The target is a bacterial protein containing a HicB-like antitoxin domain, of the kind found in toxin-antitoxin systems. The site combines a stretch of helix, which offers both nonpolar and acidic side chains, with neighboring loops that expose their backbone. The binder is an antibody Fv, and residues are numbered sequentially along each chain.

Target sequence: MKKDLTYFESLPWRVIIDPERQDDGSVIFVASHPDFDGVLGTGETPEEALTDLYAARRSMIEALLAEGYPVPEPTVTPFAVE

Starting design: VH: QVQLQESGPGLVKPSETLSLTCTVSGGSIKGNYNQWGWIRQPPGKGLEWIGSINYEGSPLYNPSLKSRVTISVDTSKNQFSLKMNSMTAADTAVYYCARLKLVLLDLRTRIYVTYFDYWGQGTLVTVSS VL: QSALTQPPSVSGAPGQRVAISCTGSSANIGPDTPVHWYQQLPRTAPKLLIYGSSKRASGVPDRFSGSQSGTSASLVITGLQPEDEADYFCQSRDKKLKAHVFGTGTKVTVL

The two are predicted to dock like this:
Amino acid sequence: MKKDLTYFESLPWRVIIDPERQDDGSVIFVASHPDFDGVLGTGETPEEALTDLYAARRSMIEALLAEGYPVPEPTVTPFAVE
Amino acid sequence: QVQLQESGPGLVKPSETLSLTCTVSGGSIKGNYNQWGWIRQPPGKGLEWIGSINYEGSPLYNPSLKSRVTISVDTSKNQFSLKMNSMTAADTAVYYCARLKLVLLDLRTRIYVTYFDYWGQGTLVTVSS
Amino acid sequence: QSALTQPPSVSGAPGQRVAISCTGSSANIGPDTPVHWYQQLPRTAPKLLIYGSSKRASGVPDRFSGSQSGTSASLVITGLQPEDEADYFCQSRDKKLKAHVFGTGTKVTVL
């Protein structure tokens, strides 16, 4: 099975969005994937940061595939029941 | 610190297959954003990238050599290898193994670059009858 | 023929400035395909000198600098020292060939 851009973008990537207070008192948001090192997005809202994160992720996956590097895959932690 | 060391025969007969191995020490071949490559240099001449491989075993080859080159990786031995078929006198060269590293050059423009940051010492391969 | 062209040799006296050009095409030198430079001392492996067209590798003296304009790149050595006598190669990614390509190489002679 060929793993292409669509495959990697469909994986269950975890997202962390952190508010970051600036010197002028304003807040920006930084979005990241814990399992995808070197990929992050920013924005004035969480939604903008998430959109920017997805653009960064796409760029990184495209670069990794085009240059012959392995693309990371997220670690899925099973949800414990009972 | 990562170190690379080439091993294999220094003499190959015309039409035969070159086989070289590169042993990686001081770090794992499974590192993120790395490839493992082969480059050659005929005596007194320039450098030619032969090909590279990632730790999952997916190779890339120089199109000019692709028909006679096979690169493989053995993660359990922390090694990768080169086989080159149908050797001729024109293939006499110093053969280097090297690490290719992907680096994000500029976050705003999202420019990614690949360069060769660690090199083995090289091994001379002579093709002669 | 190499996809990246360099002059075969340049020379200078100690303390002088020398410049090495690397000429390519839109397929291999541009904003998203910067140039890397390697120094090769006699009978040794190449060593990374400049990456991303202008960034010095760790431990490289600031008398080495790099730049890029259009489809060409340049390595400049100021304050030329006897130990700078070596071969210098540029390298980039060629998007059309899908290959890493090296320049033809330049021998720097210190007079």
């Amino acid at each position: 099975m060929k793993k292409d851009l669509t495959y990697f973008e469909s994986l269950p990537w975890r997202v962390i969005i952190d508010p970051e207070r600036q010197d002028d008192g304003s807040v920006i948001f930084v979005a990241s994937h814990p399992d995808f090192d070197g990929v992050l997005g920013t924005g004035e809202t969480p939604e903008e940061a998430l959109t920017d994160l997805y653009a960064a992720r796409r760029s990184m996956i495209e670069a990794l595939l085009a240059e012959g590097y392995p693309v990371p895959e997220p670690t899925v932690t099973p949800f414990a029941v009972e | 610190q990562v170190q690379l060391q080439e091993s294999g025969p220094g003499l190959v007969k015309p039409s035969e297959t070159l086989s070289l191995t590169c042993t990686v020490s001081g770090g794992s071949i499974k590192g993120n954003y790395n490839q493992w490559g082969w480059i050659r240099q005929p005596p007194g001449k320039g450098l030619e990238w032969i090909g590279s491989i990632n730790y999952e075993g997916s190779p890339l080859y120089n199109p000019s050599l692709k028909s006679r080159v096979t690169i493989s990786v053995d993660t359990s031995k922390n090694q990768f290898s080169l086989k080159m078929n149908s050797m001729t006198a024109a293939d006499t060269a110093v053969y280097y193994c090297a690490r290719l590293k992907l680096v994000l050059l500029d976050l705003r423009t999202r420019i990614y670059v690949t360069y060769f940051d660690y090199w083995g010492q090289g091994t001379l391969v002579t093709v002669s009858s | 023929q190499s996809a990246l062209t360099q002059p075969p040799s340049v020379s200078g006296a100690p303390g002088q400035r020398v410049a090495i050009s690397c000429t390519g095409s839109s397929a291999n030198i541009g904003p998203d395909t910067p140039v890397h430079w390697y120094q090769q001392l006699p009978r040794t492996a190449p060593k990374l000198l400049i990456y991303g067209s202008s960034k010095r590798a760790s431990g490289v003296p600031d008398r080495f600098s790099g730049s890029q304009s259009g489809t060409s790149a340049s390595l400049v050595i100021t304050g030329l020292q006897p130990e700078d006598e070596a071969d210098y190669f540029c390298q980039s990614r060629d998007k059309k060939l899908k290959a890493h390509v090296f320049g033809t190489g330049t021998k720097v002679t210190v007079l």

At the outset, the heavy chain makes most of the contacts, gathering around target Met60, Leu64 and the segment from Glu67 to Pro70. Heavy-chain Arg110 forms a salt bridge with target Asp52, as does light-chain Arg93 with target Glu67. Each trial is built on and compared with the baseline, the best design so far. All structures, gains, losses and neutral results described here are computed rather than measured.

Trial 1 makes the heavy-chain replacements Tyr33Thr/Leu102Tyr. Tyr33, in CDR-H1, hydrogen-bonds to the backbone of target Asp37 and rests against Met60, Leu64 and Pro72; Leu102, in CDR-H3, meets target Met60, Leu64 and Tyr69. The variant is a far poorer predicted binder and is discarded. It cannot be placed reliably on the target. Shrinking one side chain while enlarging the other may spoil their fit to a shared nonpolar patch.

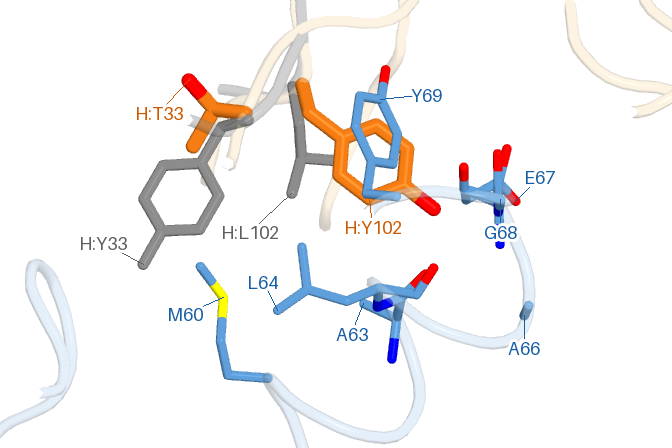
Heavy-chain Tyr33Thr/Leu102Tyr is overlaid on the earlier pose near target Met60, Leu64 and Tyr69, with old side chains gray, new ones orange and target residues blue. These views use one predicted model apiece and draw its polar contacts as dashes; the discussion ignores those that don't recur across predictions.

Trial 2 introduces light-chain Ala57Pro in CDR-L2, where the alanine has no persistent contact with the target. The variant scores about level with the baseline and is not adopted. Proline makes no lasting contact either, which probably explains the neutral result.

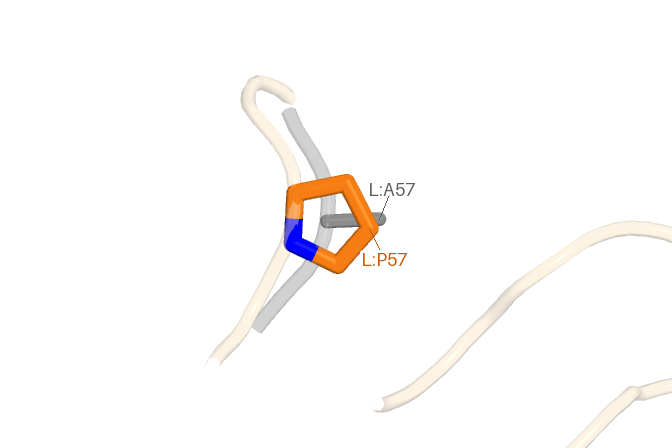
Light-chain Ala57Pro is shown with the old binder overlaid on the new pose and no target residue close enough to draw.

Trial 3 combines heavy-chain Tyr33Asn/Tyr112Val. Tyr33 links the target's Asp37 backbone to its nonpolar patch, while Tyr112 of CDR-H3 lies against target Met60 and Ala63. The pair is expected to reduce affinity, so the baseline stands. No dependable binding arrangement emerges. Losing both aromatic rings plausibly leaves the target helix poorly covered.

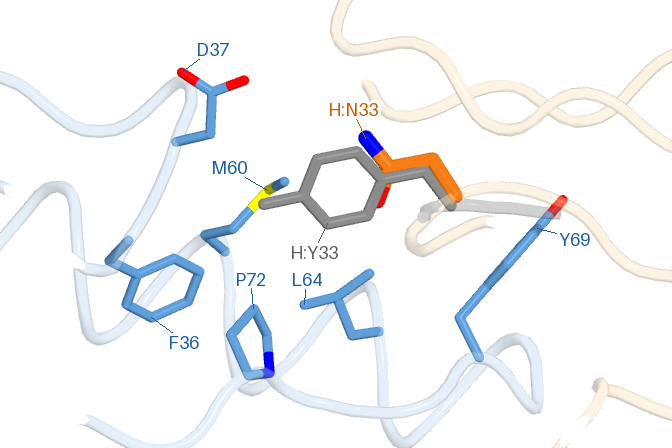
Heavy-chain Tyr33Asn is overlaid on the earlier pose beside target Asp37, Met60, Leu64 and Pro72.

Trial 4 alters CDR-H1 with heavy-chain Asn32Gln/Asn34Ser. Asn32 has no stable partner on the target, and Asn34 only grazes target Tyr69 and Pro70. This variant is a better predicted binder and becomes the baseline. Gln32 now rests against target Asp37, while Ser34 remains peripheral. Glutamine's extra methylene may supply the necessary reach, although the effects of the two replacements cannot be separated.

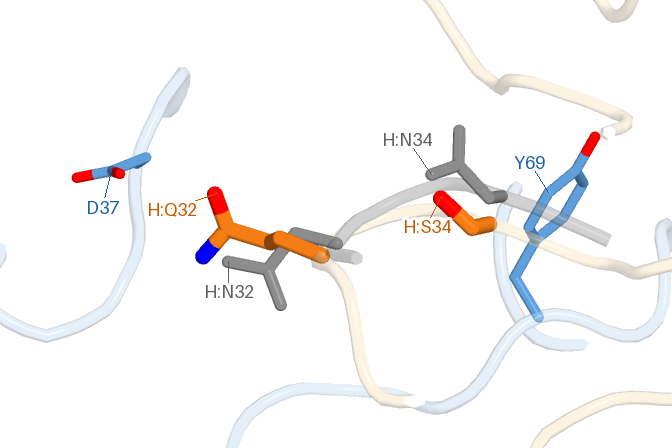
Heavy-chain Asn32Gln/Asn34Ser appears with target Asp37 and Tyr69.

Trial 5 tests heavy-chain Tyr55Phe/Leu100Arg. Tyr55 of CDR-H2 lies against target Pro70, and Leu100 of CDR-H3 brushes target Tyr69. The variant scores below the baseline and is dropped. Phe55 keeps the proline contact, and Arg100 adds a salt bridge to target Glu67 and hydrogen bonds with Glu67 and Tyr69, but heavy-chain Thr114 loses its hydrogen bond to that tyrosine. The new interactions may not repay the cost of taking a charged group out of water.

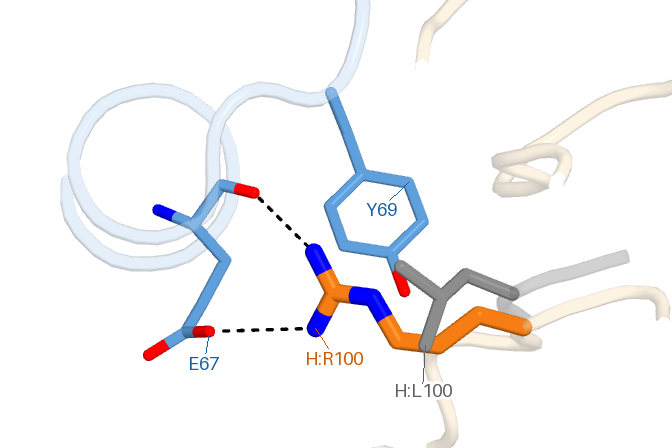
Heavy-chain Leu100Arg is drawn beside target Glu67 and Tyr69.

In trial 6, the replacements are heavy-chain Ser34Phe/Gln35Phe. Ser34 skims target Tyr69 and Pro70, whereas Gln35 hydrogen-bonds to the backbone of target Glu67 and contacts Gly68 and Tyr69. The result is expected to be a much weaker binder and is set aside. Its position on the target is uncertain. Two bulky rings probably crowd the target loop, and a phenylalanine side chain cannot supply glutamine's hydrogen bond.

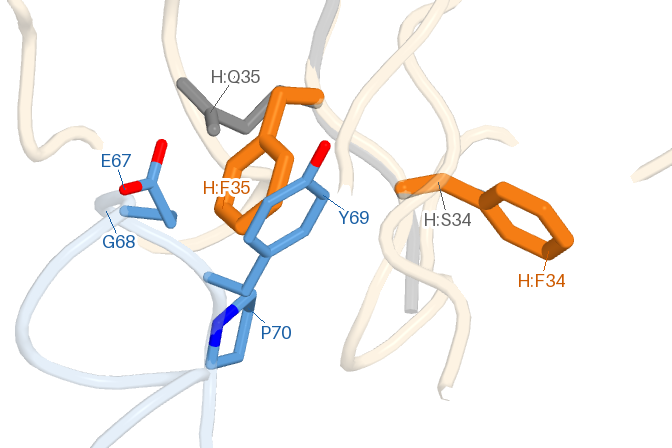
Heavy-chain Ser34Phe/Gln35Phe is overlaid on the earlier pose along target Glu67 to Pro70.

Trial 7 makes the single replacement heavy-chain Leu102Asn. In the baseline, this leucine sits among target Met60, Leu64, Glu67 and Tyr69. The variant scores far below the baseline, which is retained. No convincing complex is predicted. Because asparagine is roughly leucine's size but polar, the likely problem is an amide facing a largely nonpolar surface.

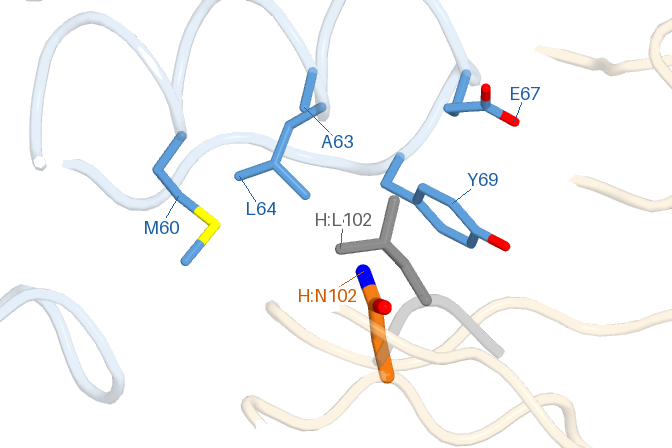
Heavy-chain Leu102Asn is shown among target Met60, Leu64, Glu67 and Tyr69.

Trial 8 changes CDR-H2 through heavy-chain Asn54Phe/Leu60Asn. Asn54 hydrogen-bonds to the backbone of target Gly68 and touches Pro70; Leu60 has only marginal contact with target Glu67 and Gly68. The pair is expected to reduce affinity sharply and is not kept. The new contacts cannot be assigned with confidence, but exchanging a small backbone-binding amide for a large ring is a plausible cause.

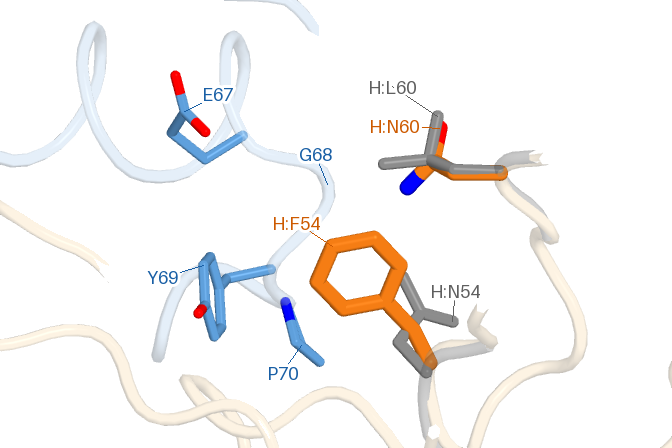
Heavy-chain Asn54Phe/Leu60Asn is overlaid on the earlier pose near target Glu67, Gly68 and Pro70.

Trial 9 examines heavy-chain Lys101Phe, at a CDR-H3 position that just reaches target Tyr69. The variant is a poorer predicted binder, and the baseline is unchanged. Phenylalanine touches the same residue just as lightly, so the contacts do not explain the loss.

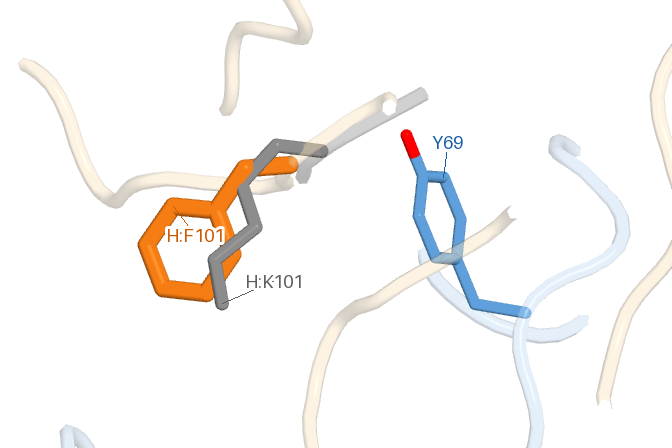
Heavy-chain Lys101Phe appears next to target Tyr69.

Trial 10 exchanges isomers in CDR-H3 with heavy-chain Leu104Ile. The leucine makes only glancing contact with target Gly38. This replacement is expected to enhance affinity and is carried forward. Ile104 settles against target Gly38 and Met60, heavy-chain Leu107 gains contact with target Gly38 and Leu40, and heavy-chain Arg108 forms a salt bridge with target Glu20. Some packing on target Ser59 and Leu64 is lost. Moving the side-chain branch nearer the backbone may shift the loop toward its new partners.

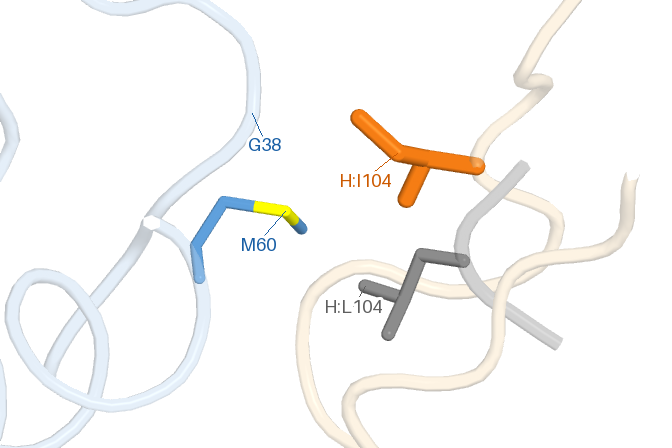
Heavy-chain Leu104Ile is drawn with target Gly38 and Met60.

Trial 11 introduces heavy-chain Asn54Gln/Leu100Gln. Asn54 holds the backbone of target Gly68, and Leu100 now lies against target Tyr69. The variant scores far below the baseline and is discarded. Gln100 hydrogen-bonds to the tyrosine, but Gln54 keeps only its contact with target Pro70, and heavy-chain Arg108 loses target Glu20 and Leu40. The backbone hydrogen bond seems to depend on side-chain length, and its loss may contribute to the decline.

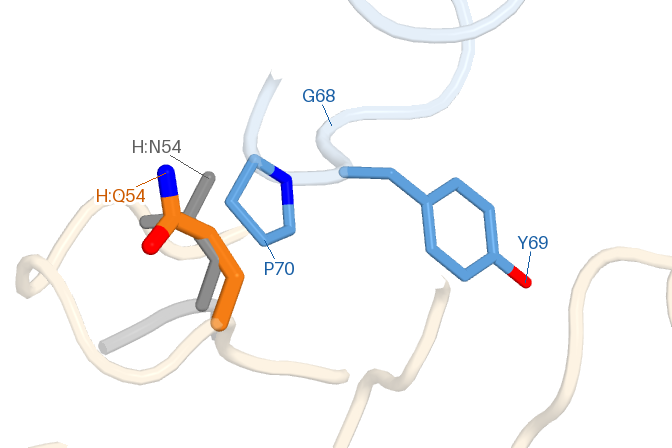
Heavy-chain Asn54Gln is shown beside target Gly68, Tyr69 and Pro70.

Trial 12 pairs heavy-chain Glu56Asp/Arg108Leu. Glu56 of CDR-H2 sits near the like charge of target Glu73, while Arg108 pairs with target Glu20 and leans on Leu40. The variant is expected to be a weaker binder and is not adopted. Asp56 has no steady partner, and Leu108 merely brushes target Leu40 and Thr42. Losing the salt bridge probably outweighs any relief of charge repulsion.

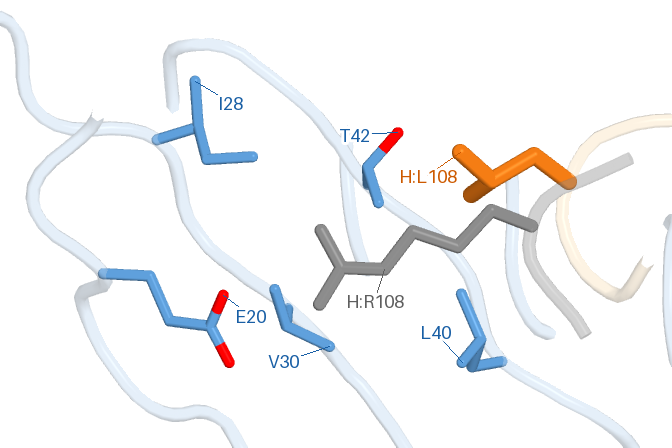
Heavy-chain Arg108Leu appears with target Glu20, Leu40 and Thr42.

Trial 13 makes heavy-chain Tyr55Asp/Leu60Val, replacing side chains that rest on target Pro70 and Gly68, respectively. This is a poorer predicted binder, so the baseline stays. Both contacts become slight, although heavy-chain Tyr112 gains a hydrogen bond to target Glu67. The shorter side chains presumably cover the target loop less closely.

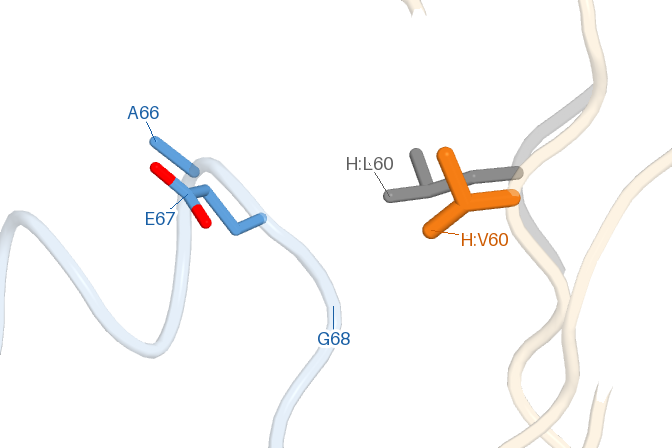
Heavy-chain Leu60Val is drawn near target Ala66, Glu67 and Gly68.

In trial 14, heavy-chain Asn54Glu/Leu100Trp replaces the asparagine bonded to target Gly68 and the leucine beside target Tyr69. The combination is expected to reduce affinity greatly and is dropped. Trp100 both packs against and hydrogen-bonds to the tyrosine, while Glu54 touches target Pro70 but lacks the backbone bond. That loss, shared with trial 11, is a likely contributor, though both trials also alter heavy-chain position 100.

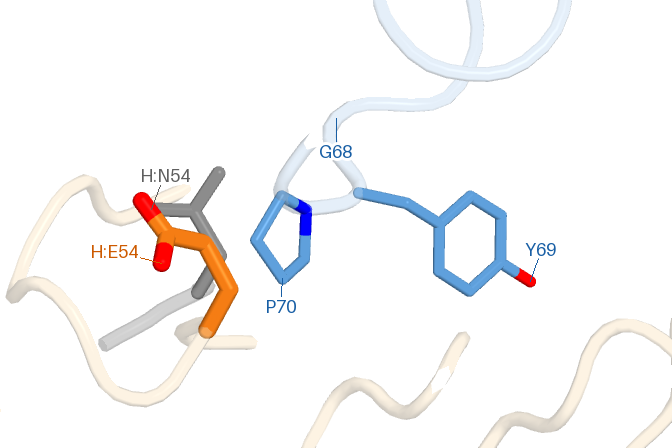
Heavy-chain Asn54Glu is shown with target Gly68, Tyr69 and Pro70.

Trial 15 tests heavy-chain Leu100Val/Thr114Leu, at two CDR-H3 positions that contact target Tyr69. Predicted binding is essentially unchanged, and the baseline is kept. Val100 hydrogen-bonds to the tyrosine through its own backbone, Leu114 meets target Glu67 and Tyr69, and other contacts are traded nearby. This part of the interface appears to tolerate modest aliphatic replacements.

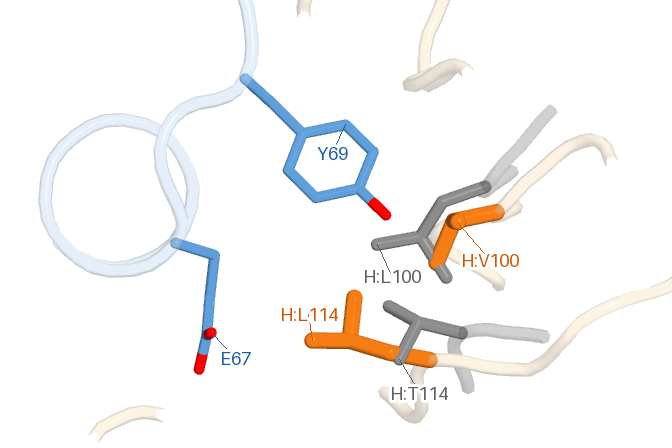
Heavy-chain Leu100Val/Thr114Leu appears beside target Glu67 and Tyr69.

Trial 16 makes heavy-chain Tyr112Val on its own. The tyrosine currently lies over target Ala63. The variant scores below the baseline and is set aside. Valine loses that contact and scarcely reaches target Met60, suggesting that a large side chain is needed to span the gap to the helix.

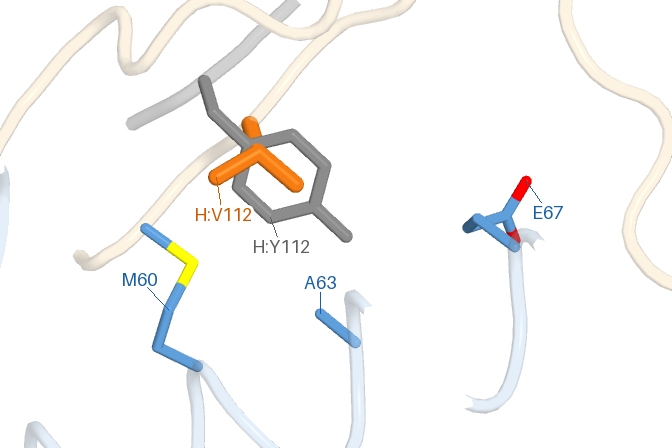
Heavy-chain Tyr112Val is drawn with target Met60, Ala63 and Glu67.

Trial 17 combines heavy-chain Lys101Glu with light-chain Lys96Ser. The first lysine grazes target Tyr69; the second, in CDR-L3, has no lasting target contact. The variant is expected to be a stronger binder and becomes the baseline. Neither new residue adds a contact. Instead, heavy-chain Gln32 gains a hydrogen bond to the backbone of target Pro70 and contact with Pro72, and heavy-chain Tyr33 gains a hydrogen bond to target Asp37, while light-chain Arg93 loses its salt bridge to target Glu67. An indirect effect on loop position or overall charge is plausible, but cannot be assigned to either replacement.

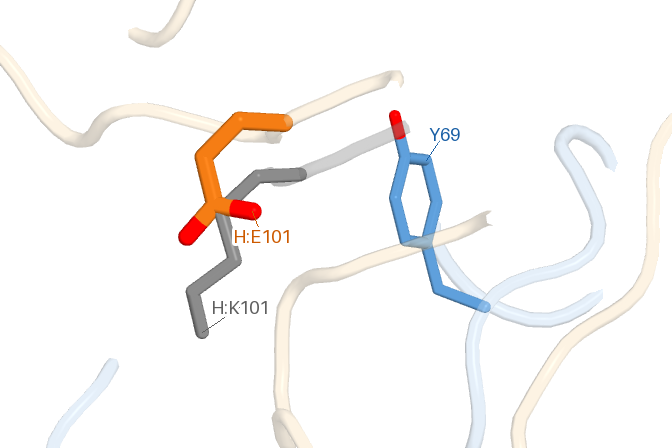
Heavy-chain Lys101Glu is shown next to target Tyr69.

Trial 18 introduces heavy-chain Tyr33Phe/Arg110Glu. Tyr33 hydrogen-bonds to target Asp37 and the Gly38 backbone and touches Leu64. Arg110, in CDR-H3, engages both the charge and the backbone of target Asp52 and rests on Ala56. The variant is a poorer predicted binder and is not kept. Phe33 only packs against target Asp37, and Glu110 against target Ala56. The missing hydroxyl and the reversed charge could each account for the loss.

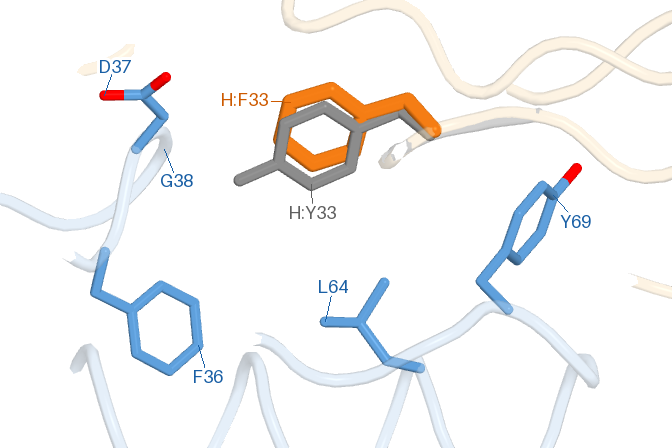
Heavy-chain Tyr33Phe appears among target Asp37, Gly38 and Leu64.

The best design overall is that of trial 17, a far better predicted binder than the starting antibody, with a confidently modelled interface. It carries heavy-chain Asn32Gln/Asn34Ser/Lys101Glu/Leu104Ile and light-chain Lys96Ser.

Final design: VH: QVQLQESGPGLVKPSETLSLTCTVSGGSIKGQYSQWGWIRQPPGKGLEWIGSINYEGSPLYNPSLKSRVTISVDTSKNQFSLKMNSMTAADTAVYYCARLELVILDLRTRIYVTYFDYWGQGTLVTVSS VL: QSALTQPPSVSGAPGQRVAISCTGSSANIGPDTPVHWYQQLPRTAPKLLIYGSSKRASGVPDRFSGSQSGTSASLVITGLQPEDEADYFCQSRDKSLKAHVFGTGTKVTVL

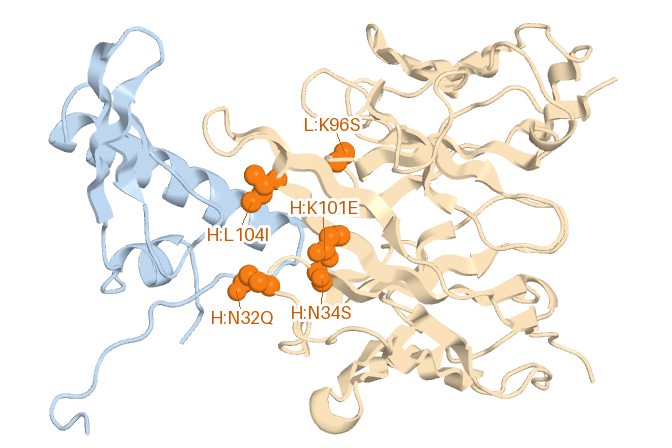
The whole final complex is shown with the target pale blue, the binder pale orange and the side chains that differ from the start as orange spheres.

For this target, the predictions favor a binder that grips the backbone of the target's Glu67 to Pro70 segment with well-fitted amides, at heavy-chain Gln32, Gln35 and Asn54. They favor covering that segment and the adjoining helix with nonpolar or aromatic side chains: heavy-chain Leu102 and Tyr112 have the most direct support, while the evidence for Tyr33, Tyr55 and Leu60 comes from paired replacements. Heavy-chain Ile104 and Leu107 extend the packing toward target Gly38 and Leu40, and heavy-chain Arg108 and Arg110 complement target Glu20 and Asp52.

The predictions disfavor bulky rings at heavy-chain positions 34 and 35, longer side chains at 54, a polar residue at 102, smaller ones in place of the contacting tyrosines, and removal of either heavy-chain arginine. The expected gains in affinity come from leaving those anchors intact and adjusting residues that initially touch the target lightly or not at all.